Scientist: The binder is a nanobody covering a largely hydrophobic surface of strands and loops on an ester cyclase from the Terrabacteria group.

The target sequence is: MFHNAFPNGFLWELMEVLSGPPNVTFKWRHWGTFSGSFKGHEPTGETIEVFGISIARVTEDLKIVSLEHFFDNSLFLKQLTSGCPFH

The starting binder is: QVQLVETGGGLVQPGGSLKLSCAASGSIFIIFYMGWYRQAPGKQRELVATMFIGGFTYSEDSVKGRFTISRDNAKNTVYLQMNSLKPEDTAVYYCNAVDLGPPEEDYWGQGTQVTVSS

Backbone model:
């Protein structure tokens, strides 16, 4: 869990909803200030941003039958691992 | 854990109005939808109205034009304005929400009684 890297919070923001039920599609932003350590890497003090898209499929009785998230995880992790390792 | 707290139920005459409120609190990540179900004695629980992320709404046909769902995103609160109430609207009204936090969770309130009678 990466919450230790963001002691001031890792926030979520809805950017845009592209479609409604039964295939609810929405764009989002996750962001926070990298001010805590992450897996031995020192914080950079920079704002880290991740944008993504999610698709949630629902039935007529409102059960979620699938939830898919699409974002560049490698780019996100690169931002958290570019600082100096702790000694 | 998310807690849902309903208010606004009560006794009202036919043709009257009530406004239900449901506030979500606790460890909320993303509210995917939030709304209202109802259950009358001897009947199955039925969807009344819900609002999805982004503001898409759904209402059961029997309440369209009479009930309006609305939401205050800053307070994680959903409202059900019930107008032109009929005896057949008598039921326990339950708030329901789905949070998309890992894992996805389905939450229910304790219910609030709405009674429409002379």
């Amino acid at each position: 869990m990466f919450h230790n890297a963001f002691p001031n919070g890792f926030l979520w923001e809805l950017m845009e909803v592209l479609s409604g039920p039964p295939n609810v599609t929405f764009k989002w932003r996750h962001w926070g200030t990298f001010s805590g350590s992450f897996k031995g890497h020192e914080p950079t003090g920079e704002t880290i941003e991740v944008f993504g898209i999610s698709i949630a499929r629902v039935t007529e009785d409102l059960k979620i039958v699938s939830l898919e998230h699409f974002f560049d995880n490698s780019l996100f992790l690169k931002q958290l691992t570019s600082g100096c390792p702790f000694h | 854990q998310v807690q849902l707290v309903e208010t606004g139920g009560g006794l009202v005459q036919p043709g009257g109005s009530l406004k239900l409120s449901c506030a979500a609190s606790g460890s909320i990540f993303i509210i995917f939808y939030m709304g209202w179900y109802r259950q009358a004695p001897g009947k199955q629980r039925e969807l009344v109205a819900t609002m999805f992320i982004g503001g898409f709404t759904y209402s059961e046909d029997s309440v369209k034009g009479r009930f309006t769902i609305s939401r205050d995103n800053a307070k994680n609160t959903v409202y059900l304005q019930m107008n032109s109430l009929k005896p057949e609207d008598t039921a326990v009204y339950y708030c329901n929400a789905v949070d998309l936090g890992p894992p996805e969770e389905d939450y229910w309130g304790q219910g609030t009684q709405v009674t429409v009678s002379s």

Colleague: All structures and outcomes here are model predictions, plausible but unverified by measurement. Numbering is sequential along each chain, without antibody conventions. Substituted positions are the binder's, and the residues they touch are the target's. Each candidate is compared with the template, the best design so far.

Scientist: Say we engineer Y to R at position 33 and F to Y at position 56. Y33 touches L62 and hydrogen-bonds to its backbone; F56 covers V17, S19, G20 and P21. Gain, loss or no real change?

Colleague: A predicted gain, so this becomes the template. R33 preserves both interactions, Y56 keeps G20 and P21, and binder F29 gains a hydrogen bond involving backbone with H30. That improved CDR1 fit may help, though neither substitution can be credited alone.

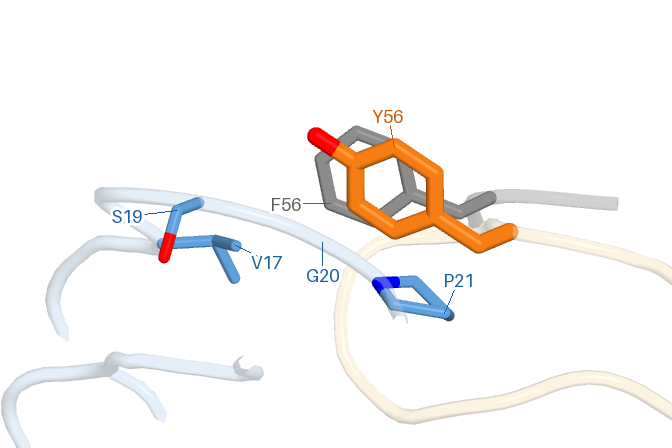
F to Y at position 56 beside V17, S19, G20 and P21, with old side chains gray, new ones orange and target residues blue. Throughout, dashed lines are the polar contacts of just the one model drawn; the text follows the consensus of the predictions, so the two can differ.

Scientist: Categorise I to Y at position 28, F to V at 32 and I to A at 53. I28 touches W12; F32 spans V24, F26, A56, V58 and I64; I53 meets W12, L14 and F26.

Colleague: Affinity-reducing, by prediction. Y28 retains W12, but V32 reaches only F26 and A53 just grazes V24. The smaller side chains probably leave hydrophobic surface uncovered.

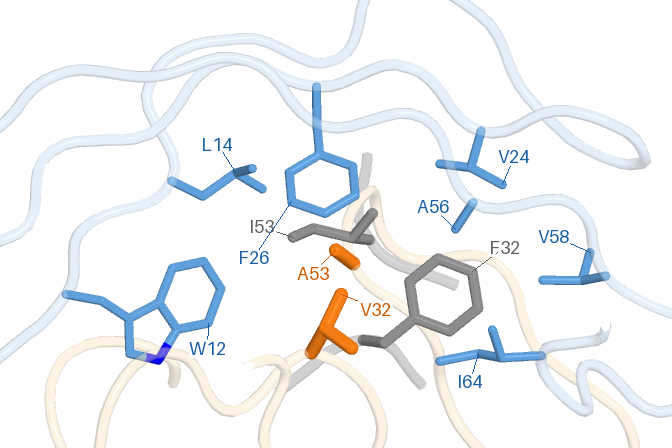
F to V at position 32 and I to A at 53, near L14, V24 and F26.

Scientist: Evaluate F to Q at position 29, I to P at 30 and F to E at 32. F29 touches H30 and H69, I30 contacts W12, F26, W28 and H30, and F32 fills its hydrophobic patch.

Colleague: Predicted affinity decreases sharply, with no reliable binding arrangement. Burying glutamate is probably costly, and proline may distort the loop.

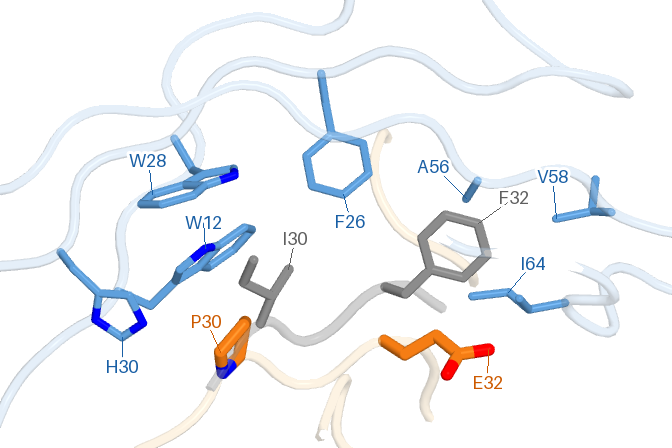
F to E at position 32 and I to P at 30, near W12, F26 and V58.

Scientist: Would I to S at position 30 and L to F at 100 make the binder better? Both original residues touch F26, and L100 also meets L67 and H69.

Colleague: Probably not; it looks far worse, and the model cannot place it confidently. Serine sacrifices hydrophobic surface, while phenylalanine may crowd the site.

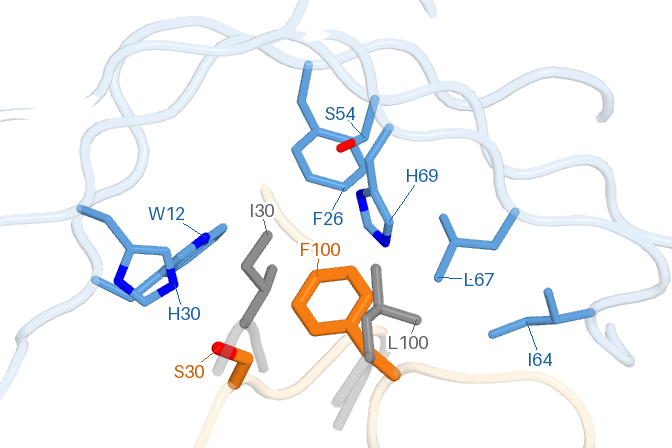
L to F at position 100 and I to S at 30, near W12, F26 and L67.

Scientist: Take F to R at position 29, I to L at 30 and I to T at 53. All three originals touch target aromatics. Is affinity gained or lost?

Colleague: Much is predicted to be lost, and the docking is uncertain. Added charge, altered branching or added polarity could each disturb that packing.

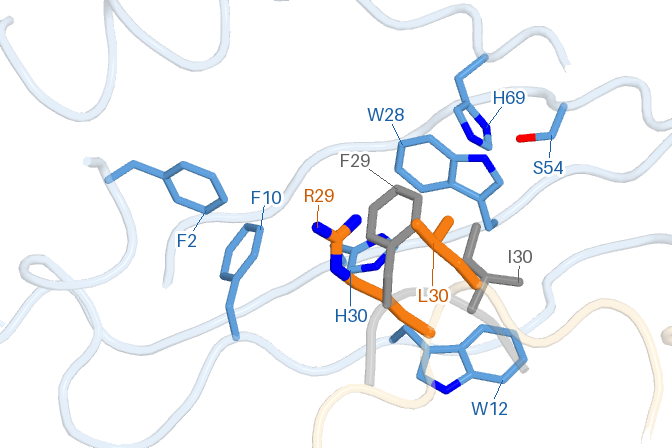
I to L at position 30 and F to R at 29, overlaid on the template's pose near W12, W28 and H30.

Scientist: Say we make I to L at position 28, F to P at 32 and R to K at 33, changing contacts with W12, the V24 patch and L62. Gain or loss?

Colleague: A predicted loss. The binder shifts, L28 only brushes L11, and P32 has no stable contact. K33 keeps the backbone hydrogen bond without the packing, so reduced hydrophobic contact seems a likely cause.

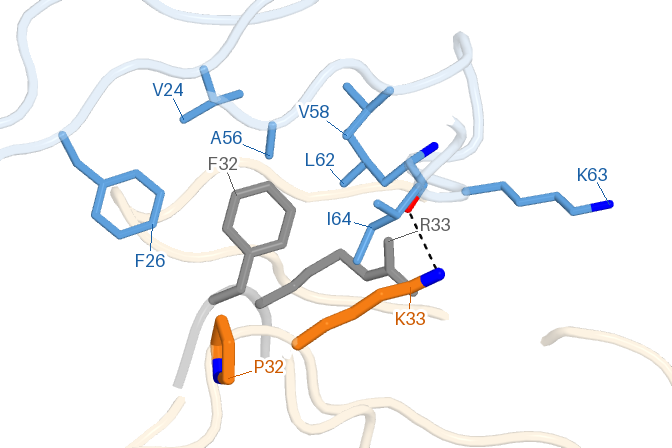
F to P at position 32 and R to K at 33, near V24, V58 and L62.

Scientist: Categorise F to Y at position 29, I to W at 31 and L to Y at 100. F29 touches H30 and H69, I31 touches W12, and L100 meets F26, L67 and H69.

Colleague: Predicted to be affinity-reducing. Y100 reaches W12 and hydrogen-bonds to H69, but Y29 and W31 make no lasting contact. The new bond apparently cannot offset the lost CDR1 packing.

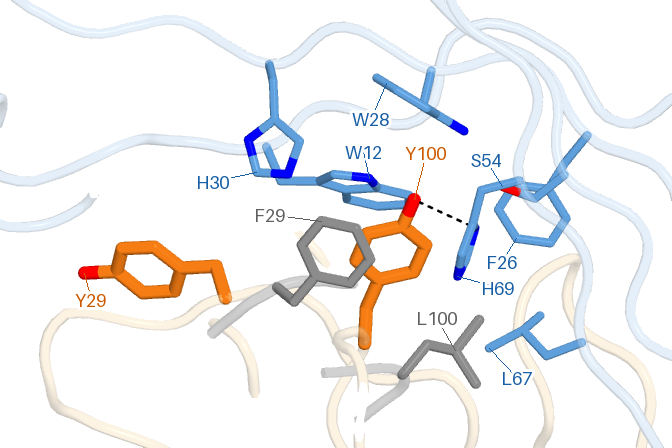
L to Y at position 100 and F to Y at 29, near W12, H30 and H69.

Scientist: Evaluate Y to H at position 58, which rests on L62, with L to A at 100, beside F26, L67 and H69.

Colleague: Modelled affinity decreases. H58 disengages and A100 scarcely reaches I64 and L67, probably leaving a gap. Binder R33 also approaches the like-charged target K63.

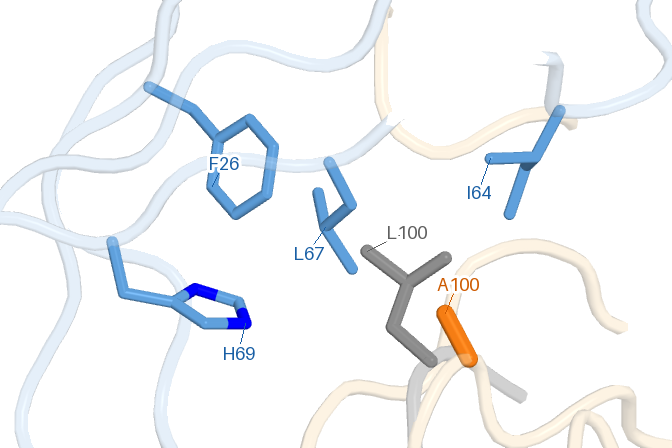
L to A at position 100, near F26, I64, L67 and H69.

Scientist: Would F to A at position 29, F to R at 52 and L to Y at 100 help? F29 and L100 share H69, while F52 touches P21, V58 and L62.

Colleague: Probably not; predicted binding is far worse, with no dependable pose. Arginine plausibly suits those nonpolar neighbours poorly, though the other substitutions may contribute.

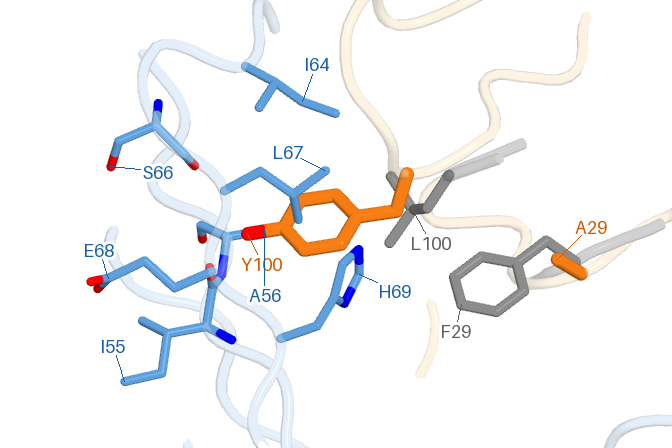
L to Y at position 100 and F to A at 29, overlaid on the template's pose near I64, L67 and H69.

Scientist: Next come F to I at position 32, Y to W at 56 and Y to H at 58. The originals cover the V24 patch, G20 and P21, and L62, respectively. Is affinity gained or lost?

Colleague: Neither; predicted affinity is about conserved, and the template stays. I32 retains only F26, but binder F52 takes over V24, A56 and I64. W56 adds V17 and L62, and H58 adds D61, so gains may balance losses.

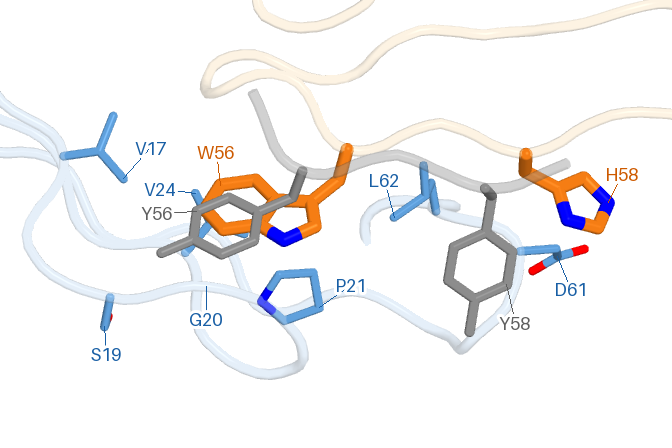
Y to W at position 56 and Y to H at 58, near V17, P21, D61 and L62.

Scientist: Say we engineer F to I at position 52, D to Q at 99 and E to I at 104. F52 touches P21, V58 and L62, D99 has no regular partner, and E104 touches L67. Gain or loss?

Colleague: A large predicted gain, and all three enter the template. I52 keeps P21 and L62, Q99 stays unengaged, and I104 meets I64. Binder I28 and I30 now form backbone-to-backbone hydrogen bonds with W12, while F29 moves from H30 to W12. That pairing may help, as may shedding two negative charges near a hydrophobic surface.

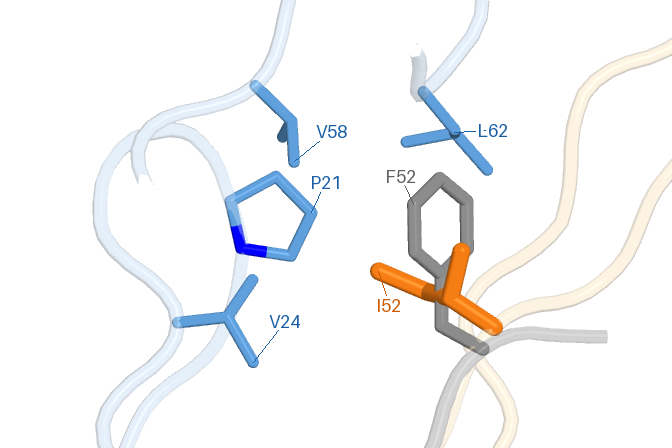
F to I at position 52, near P21, V24, V58 and L62.

Scientist: Categorise F to Y at position 29, now against W12, with D to E at 106, which has no steady partner.

Colleague: Affinity-neutral in the prediction, so neither is kept. Y29 still touches W12 and E106 remains free. Both are conservative, which may explain it, although contacts with V24 and I64 slip elsewhere.

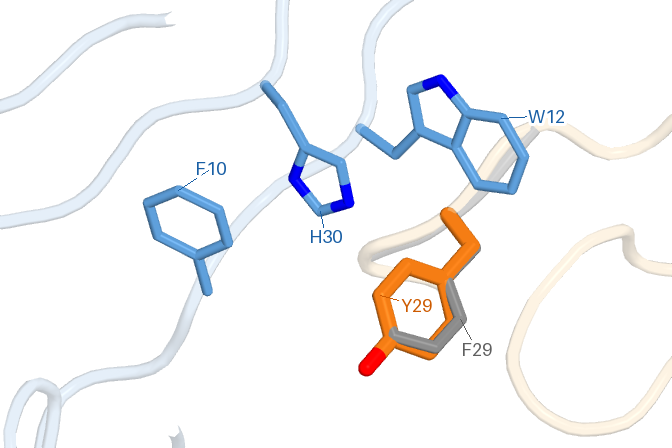
F to Y at position 29, near F10, W12 and H30.

Scientist: Evaluate T to W at position 50, I to R at 52 and I to F at 53. T50 and I52 share L62; I53 touches L14, V17, V24 and F26.

Colleague: Predicted affinity falls steeply, and no convincing complex emerges. Three larger side chains, one charged, may overcrowd the surface.

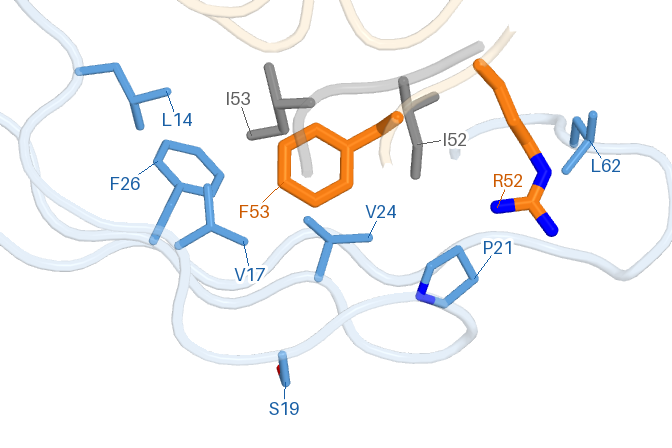
I to F at position 53 and I to R at 52, near L14, P21 and L62.

Scientist: Would I to R at position 30, R to D at 33 and I to D at 52 improve it? I30 pairs with W12, R33 bonds to the backbone of D61 and L62, and I52 touches P21 and L62.

Colleague: Probably not; it looks far worse, with its placement unresolved. Charges replace two hydrophobic contacts, and aspartate's side chain cannot donate hydrogen bonds as arginine's does.

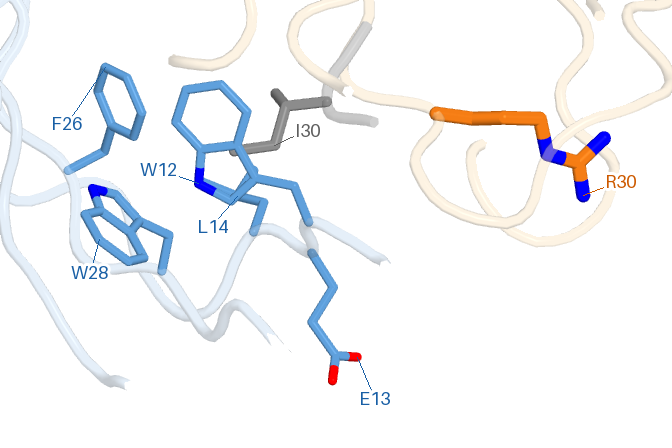
I to R at position 30, overlaid on the template's pose near W12, L14 and F26.

Scientist: Consider I to F at position 53 and L to V at 100. I53 lies against L14, V17, V24 and F26, and L100 against W12 and F26. Is affinity gained or lost?

Colleague: It is predicted to lose affinity. F53 gives up V24, V100 touches only L67, and binder I30 loses its backbone bond to W12. Shape seems to matter as well as hydrophobicity.

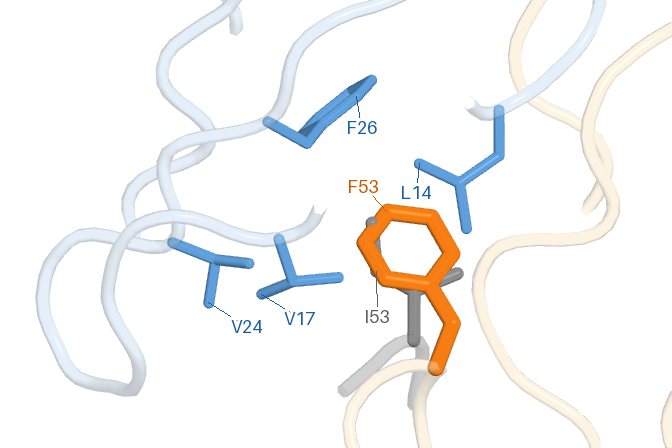
I to F at position 53, near L14, V17, V24 and F26.

Scientist: Say we make R to E at position 33, Y to S at 56 and I to M at 104. The originals contact D61 and L62, G20 and P21, and I64, respectively. Gain or loss?

Colleague: A large predicted loss, without a trustworthy pose. Glutamate may repel target D61, and serine offers no ring to lie over P21.

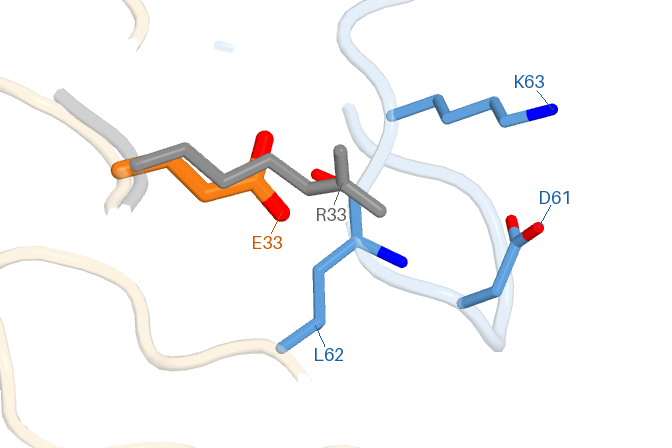
R to E at position 33, overlaid on the template's pose near D61, L62 and K63.

Scientist: Categorise T to V at position 50, I to V at 52 and Y to L at 56. T50 touches L62, I52 touches P21 and L62, and Y56 covers G20 and P21.

Colleague: Strongly affinity-reducing, by prediction. Both valines touch L62, but V52 loses P21 and L56 loses G20. Binder I30's backbone bond to W12 also goes. Thinner packing may contribute, though these modest changes hardly explain so large a drop.

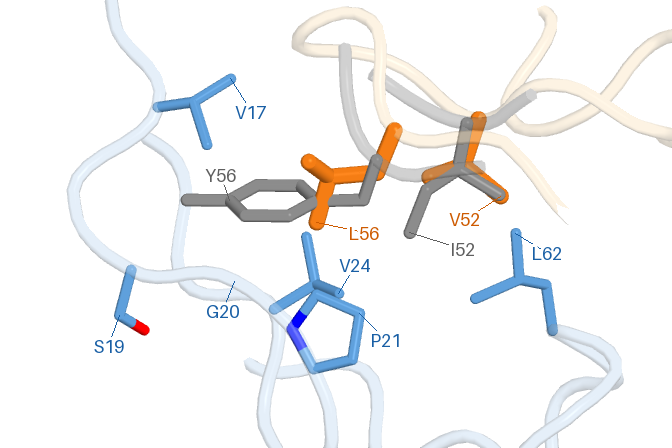
Y to L at position 56 and I to V at 52, near G20, P21 and L62.

Scientist: Which design is best overall?

Colleague: The one carrying R33, I52, Y56, Q99 and I104. Its predicted binding is far better than the starting binder's, with moderate confidence in the interface.

Its sequence is: QVQLVETGGGLVQPGGSLKLSCAASGSIFIIFRMGWYRQAPGKQRELVATMIIGGYTYSEDSVKGRFTISRDNAKNTVYLQMNSLKPEDTAVYYCNAVQLGPPIEDYWGQGTQVTVSS

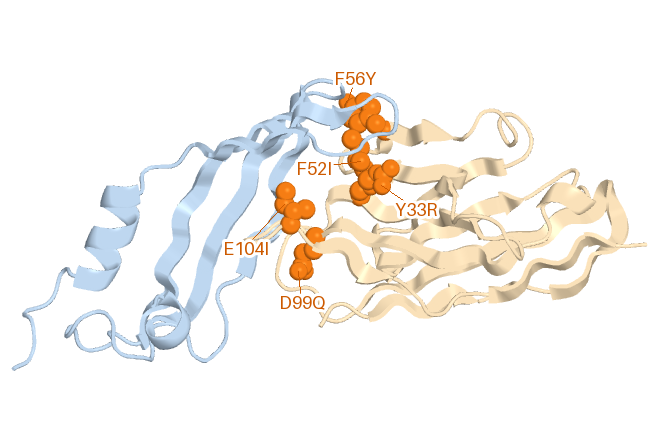
The final complex, with the target pale blue, the binder pale orange and side chains that differ from the start as orange spheres.

Scientist: What does this target want from a binder?

Colleague: The predictions favor well-fitted hydrophobic side chains, with the backbone of binder positions 28 and 30 paired to target W12. Binder I30, I53 and L100 surround target F26, and every candidate replacing any of them fares worse. F32 covers the V24 patch, though isoleucine is tolerated in one combination. The models also favor isoleucine at 52 and 104, an aromatic at 56 over target P21, and arginine at 33 bonding to the backbone of target D61 and L62.

They disfavor charges at 30, 32 or 52, acids at 33, proline in CDR1, and shrinking or enlarging 53 and 100. Because substitutions always come in groups, each preference remains an inference.